# Mutating an antibody Fv against a Sphingobium RadC-like JAB domain-containing protein

The target, a RadC-like JAB domain-containing protein from Sphingobium: MAKLDLLILDAAWRPRDRVPLVDDWRAVIGRLLALDGRWLALHQQRLGDAPALPHPADIAVTRALTRRLHPLDMRLADHMIEAGETRFSFRAAGLL

The starting Fv, with heavy and light chains each numbered sequentially: VH: EVQLVQSGAEVKKPGESLKISCKASGYTFTYYNMGWVRQMPGKGLEWMGIIVPGLSKTRYSPSFQGQVTISADKSISTAYLQWSSLKASDTAMYYCARQGQGRTYFEYWGQGTLVTVSS VL: DIQMTQSPSSLSASVGDRVTITCQASQDIKISLNWYQQKPGKAPKLLIYDADKLHTGVPSRFSGSGSGTDFTLTISSLQPEDIATYYCQQYYPGKPSTFGQGTKVEIK

Every structure and outcome below came from computer prediction, and no binding was measured.

Round 1. Heavy Ile50→Leu in CDR-H2 and heavy Gly102→Gln in CDR-H3 gave a predicted loss against the starting design. Both old residues had only grazed the target. Leu50 now packed on target Ala93, while Gln102 lay against the target's Arg87–Ser89 strand and hydrogen-bonded to the Phe88 backbone. The added contacts did not explain the loss, and both mutations were dropped.

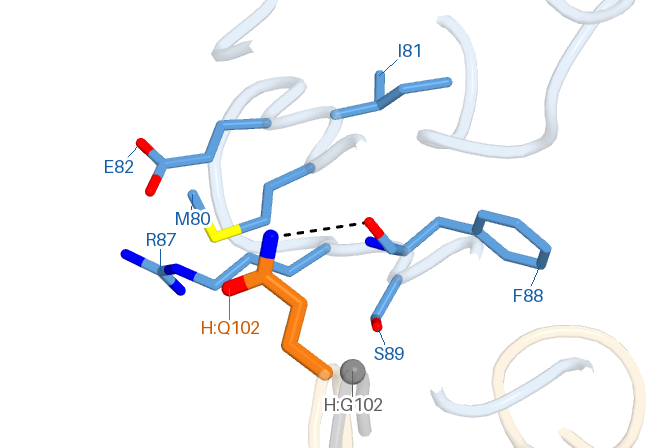
Heavy Gly102→Gln near target Arg87, Phe88 and Ser89, with the old side chain gray, the new one orange and target residues blue. Here and below, any dashes link polar atoms that lie close in one sampled model; the discussion ignores those that don't recur across predictions.

Round 2. Heavy Asn33→Phe in CDR-H1 and light Ile31→Phe in CDR-L1 brought a large predicted loss. Asn33 had brushed target Ala92 and Ala93, and Ile31 had rested on target Ala12. The variant could not be placed reliably on the target. One of the rings may have lacked room, but the pair could not show which.

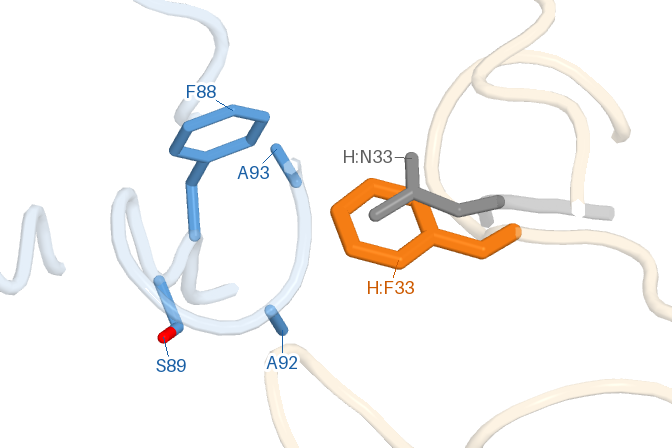
Heavy Asn33→Phe with target Phe88, Ser89, Ala92 and Ala93.

Round 3. A predicted loss followed heavy Thr104→Ile in CDR-H3 and light Tyr91→Val in CDR-L3. Ile104 kept threonine's contact with target Ala92 and added target Arg91, but Val91 gave up nearly all of tyrosine's packing on that arginine. Either the missing ring or the nonpolar replacement for threonine could have been costly.

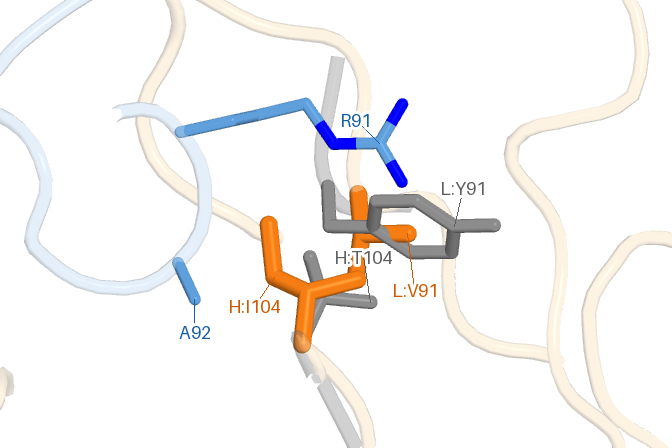
Heavy Thr104→Ile and light Tyr91→Val with target Arg91 and Ala92.

Round 4. Light Pro93→Thr, in CDR-L3, produced a predicted gain and became the running best. Threonine retained proline's packing on target Trp13 and Arg91 and added a hydrogen bond to the target Leu96 backbone. Light Tyr91 also gained a backbone hydrogen bond to target Arg91. The hydroxyl, and perhaps release from proline's rigid ring, probably helped the loop meet these polar groups.

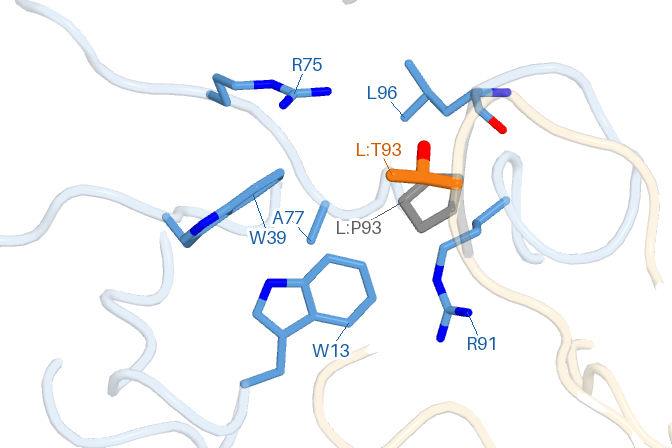
Light Pro93→Thr with target Trp13, Arg91 and Leu96.

Round 5. Heavy Lys57→Phe in CDR-H2 and light Tyr92→Phe in CDR-L3 yielded a predicted gain, and both entered the running best. Lys57 had hardly reached target Leu95, whereas Phe57 packed on it and on Gly94. Light Phe92 kept target Trp13 and added Trp39, and light Thr93 picked up packing on target Ala77 and Leu96 and a hydrogen bond to the Ala77 backbone. Both mutations put less polar side chains against largely hydrophobic surfaces, though their shares of the gain could not be separated.

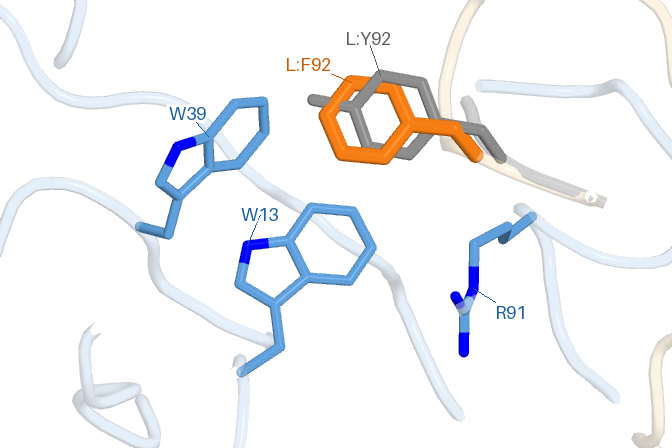
Light Tyr92→Phe with target Trp13, Trp39 and Arg91.

Round 6. With heavy Thr104→Arg and light Lys30→Glu, in CDR-L1, the predicted loss was large. Arg104 spread from target Ala92 onto Arg91 and Gly94, and Glu30 traded lysine's packing on target Ala12 and Trp13 for a salt bridge with target Arg75. The whole Fv shifted, pulling heavy Tyr31 off target Pro51 and Thr86, and heavy Val52 off target Ala93. The new contacts apparently did not repay that disruption.

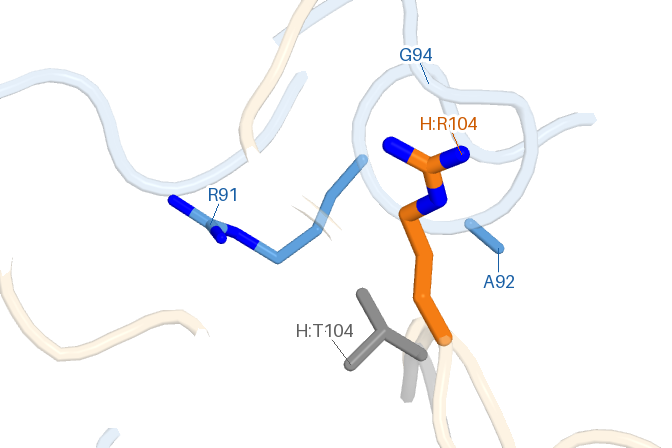
Heavy Thr104→Arg with target Arg91, Ala92 and Gly94, the old binder laid onto the new pose.

Round 7. Light Lys30→Asp alone gave a predicted loss. Aspartate still packed on target Trp13 and even hydrogen-bonded to it, but no longer reached Ala12. A short, negatively charged side chain may have suited this largely nonpolar patch less well than lysine, whose long hydrocarbon stem can lie along a ring.

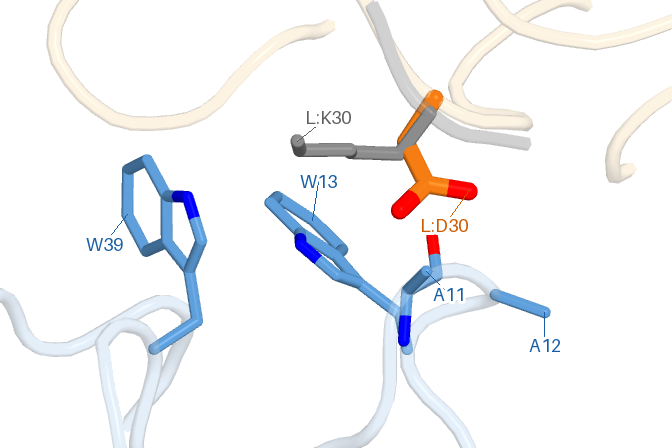
Light Lys30→Asp with target Ala11, Ala12, Trp13 and Trp39.

Round 8. Heavy Tyr31→Asp in CDR-H1 and light Lys30→Asn left the prediction about level, and the running best stood. Asp31 lost most of tyrosine's packing on target Pro51 and Thr86. Asn30 stayed on target Trp13 and hydrogen-bonded to the target Ala11 backbone. Since asparagine is about the size of aspartate, charge now seemed a likelier problem than length at light position 30, although the paired mutations could have offset each other.

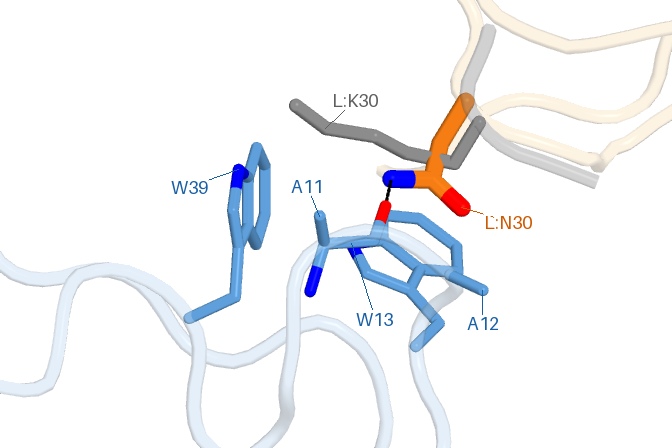
Light Lys30→Asn with target Ala11, Ala12, Trp13 and Trp39.

Round 9. Heavy Gln101→Leu in CDR-H3, together with light Tyr91→Val, made a predicted gain, and both were carried forward. Leu101 packed on target Thr86 and Arg87 as glutamine had, hydrogen-bonding to Arg87 through its backbone in place of glutamine's side-chain bond. Light Val91 exchanged packing on target Arg91 for a backbone hydrogen bond, and heavy Thr104 gained packing on that arginine. Main-chain bonds need no polar side chain, which may explain why aliphatic residues served here. Valine had also been part of the loss in round 3, so its effect may have depended on its neighbours.

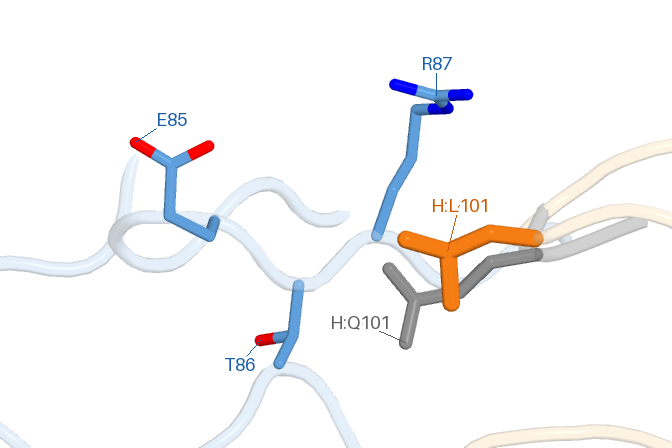
Heavy Gln101→Leu with target Glu85, Thr86 and Arg87.

Round 10. Heavy Gln99→Trp in CDR-H3 and light Phe92→Val led to a large predicted loss. Gln99 had packed on target Ala92 and hydrogen-bonded to its backbone, while Phe92 had covered target Trp13 and Trp39. No trustworthy binding arrangement emerged for the variant. Crowding by tryptophan, removal of the light-chain ring, or both could have been responsible.

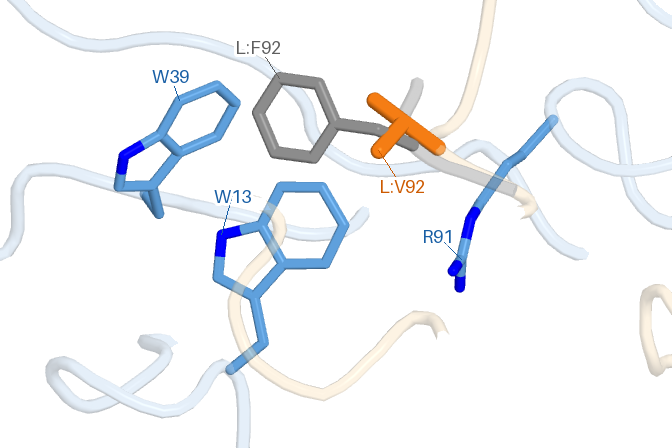
Light Phe92→Val with target Trp13, Trp39 and Arg91, the variant laid onto the earlier design's pose.

Round 11. A large predicted loss came with heavy Phe57→Asp and heavy Gly102→Ser. Asp57 left target Gly94 and scarcely met Leu95, and nearby heavy Arg59 lost its hydrogen bond to the Gly94 backbone. Ser102 pressed on target Arg87 and Phe88, which glycine had only skimmed. A carboxylate beside leucine and a side chain against the strand were both plausible causes.

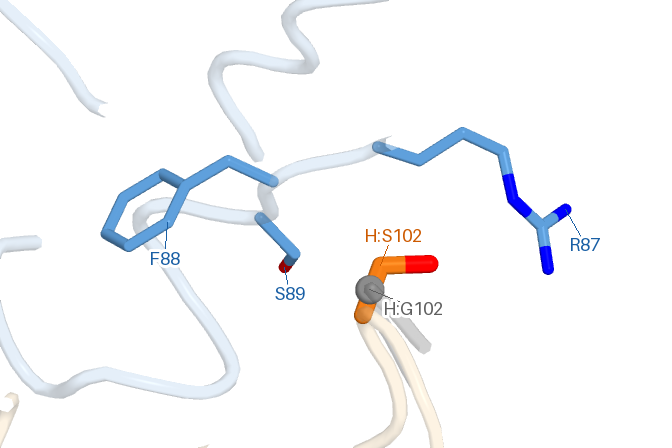
Heavy Gly102→Ser with target Arg87, Phe88 and Ser89.

Round 12. Heavy Phe57→Leu with heavy Gly102→Ser also gave a large predicted loss. Leu57 lost target Gly94 but kept hydrophobic packing on Leu95, and Ser102 again sat against target Arg87 and Phe88. Every variant replacing Gly102 had now lost ground. Glycine may have allowed a close approach or a loop shape that other residues could not, though it was never mutated alone.

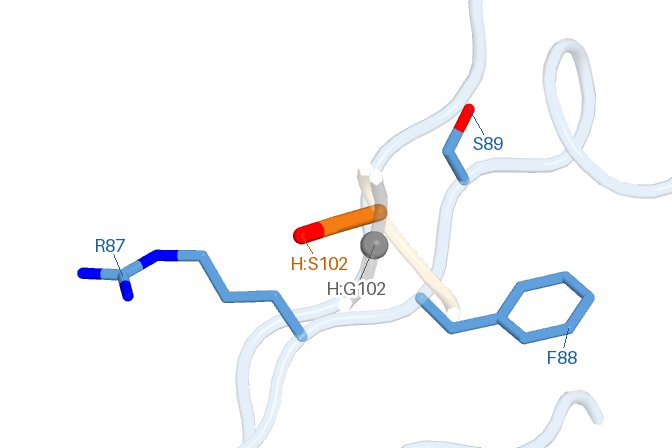
Heavy Gly102→Ser, in the Phe57→Leu variant, with target Arg87, Phe88 and Ser89.

Round 13. Heavy Phe57→His and heavy Gln99→Asn made little predicted difference and were not kept. His57 gave up target Gly94, stayed on Leu95 and hydrogen-bonded to the target Ala93 backbone. The shorter Asn99 lost glutamine's bond to the target Ala92 backbone, but heavy Asn33 formed one instead, which may have compensated.

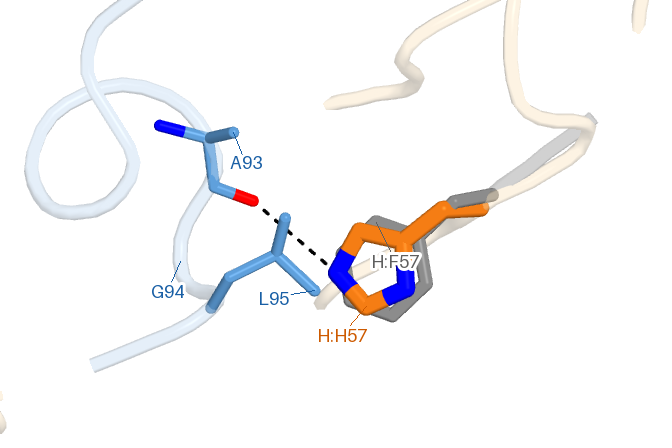
Heavy Phe57→His with target Ala93, Gly94 and Leu95.

Round 14. Light Thr93→Arg resulted in a predicted loss. Arginine kept the packing on target Ala77, Arg91 and Leu96, added Trp13, and hydrogen-bonded to the backbone of target Leu76 instead of Ala77. It also brought its positive charge close to target Arg75. Repulsion there probably outweighed the extra contact.

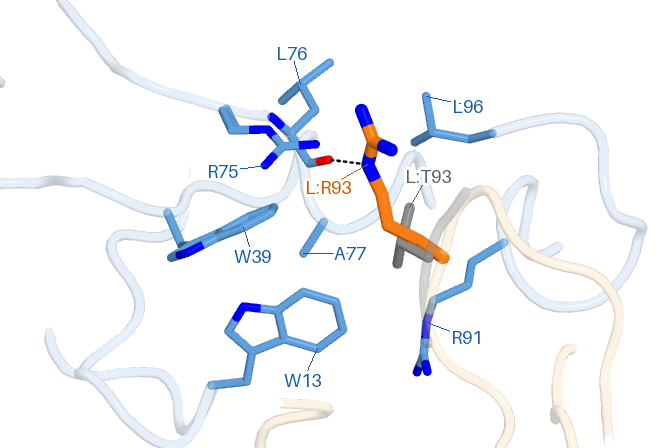
Light Thr93→Arg with target Trp13, Arg75, Leu76, Ala77, Arg91 and Leu96.

Round 15. For heavy Leu101→Tyr and heavy Arg103→Met, both in CDR-H3, the prediction was a loss. Tyr101 extended leucine's packing to target Glu85 and hydrogen-bonded to the target backbone from Glu85 to Arg87. Met103 removed a positive charge near target Arg87 and made only glancing contact. Both changes looked favorable, so the contacts left this result unexplained.

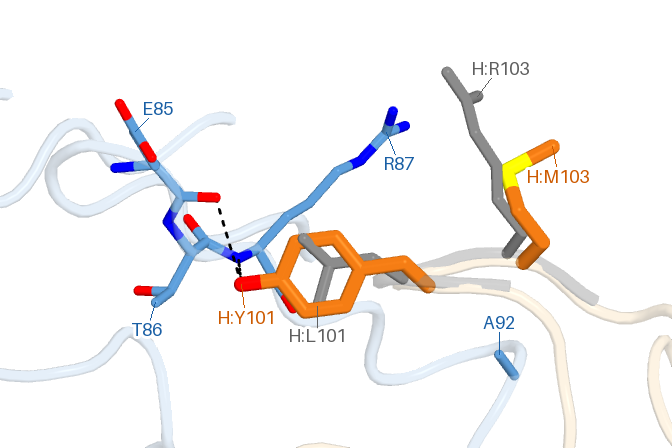
Heavy Leu101→Tyr and Arg103→Met with target Glu85, Thr86, Arg87 and Ala92.

Round 16. Light Ile31→Phe and light Phe92→Trp brought no clear predicted change, and the running best was retained. Phe31 rested on target Ala12 as isoleucine had, and Trp92 covered the same two target tryptophans as phenylalanine. Both sites apparently had room for more bulk, which pointed to heavy Asn33→Phe as the likelier problem in round 2.

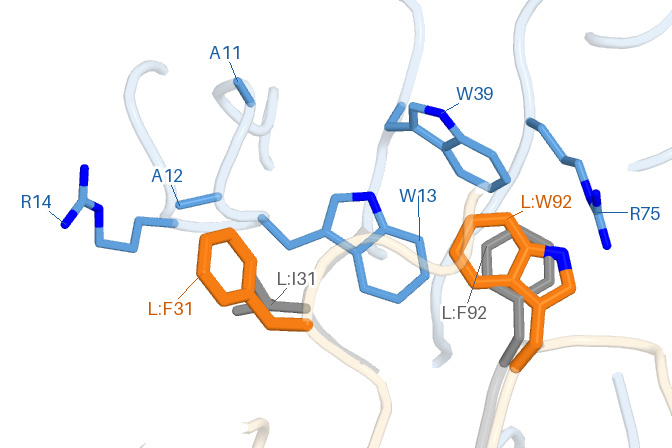
Light Phe92→Trp and Ile31→Phe with target Ala12, Trp13, Arg14 and Trp39.

Round 17. Heavy Phe57→Leu with heavy Arg103→Met came out about even in the prediction and was not adopted. Leu57 again kept target Leu95 without Gly94, and Met103 again removed the like-charge pairing with target Arg87. That both were tolerated here suggested that Ser102 had driven the loss in round 12, and Tyr101 the loss in round 15.

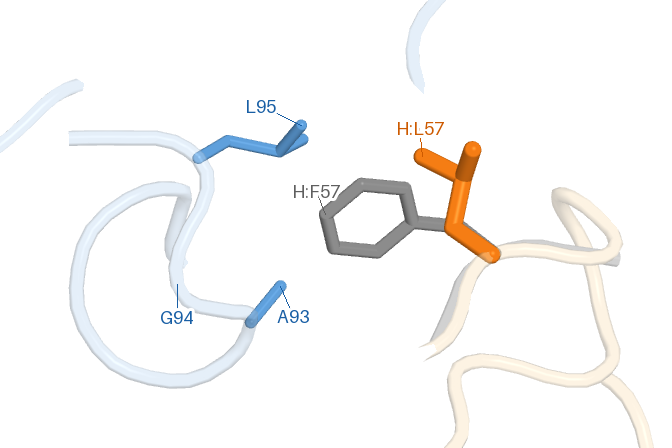
Heavy Phe57→Leu with target Ala93, Gly94 and Leu95.

The best design overall was that of round 9, a large predicted gain over the start with a confidently modelled interface. It carried heavy Lys57→Phe and Gln101→Leu, and light Tyr91→Val, Tyr92→Phe and Pro93→Thr.

Its sequence: VH: EVQLVQSGAEVKKPGESLKISCKASGYTFTYYNMGWVRQMPGKGLEWMGIIVPGLSFTRYSPSFQGQVTISADKSISTAYLQWSSLKASDTAMYYCARQGLGRTYFEYWGQGTLVTVSS VL: DIQMTQSPSSLSASVGDRVTITCQASQDIKISLNWYQQKPGKAPKLLIYDADKLHTGVPSRFSGSGSGTDFTLTISSLQPEDIATYYCQQVFTGKPSTFGQGTKVEIK

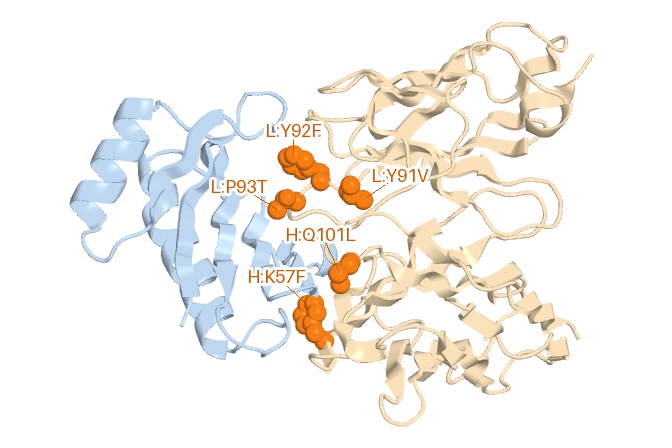
The final complex, with the target pale blue, the binder pale orange and side chains that differ from the start as orange spheres.

On the heavy chain, the predictions favored hydrophobic packing and backbone hydrogen bonds along the target's Thr86–Leu96 stretch. Leu101 on target Thr86 and Arg87 was best followed by glycine at 102. Phenylalanine at 57 covered target Leu95, with leucine and histidine apparently tolerated. Gln99 and Arg59 bonded to the backbone of target Ala92 and Gly94, while Thr104 and Val52 packed on the helix from target Arg91 to Ala93.

On the light chain, they favored an aromatic ring at 92 against target Trp13 and Trp39, and a small, neutral threonine at 93 to bond with the target Ala77 backbone. Lysine or asparagine at 30 suited target Trp13. Ser32 and the backbone of Val91 hydrogen-bonded to target Arg91, the Gly94 backbone paired with target Leu96, and Asp52 formed a salt bridge with target Arg14.

The clearest things to avoid were aspartate at light 30 and arginine at light 93, each a predicted loss on its own. Evidence from paired mutations also weighed against replacing heavy Gly102 or Thr104, and against large rings at heavy 33, 99 and 101. Extra contacts often accompanied predicted losses, so suitable size and charge appeared to matter more than touching more of the target.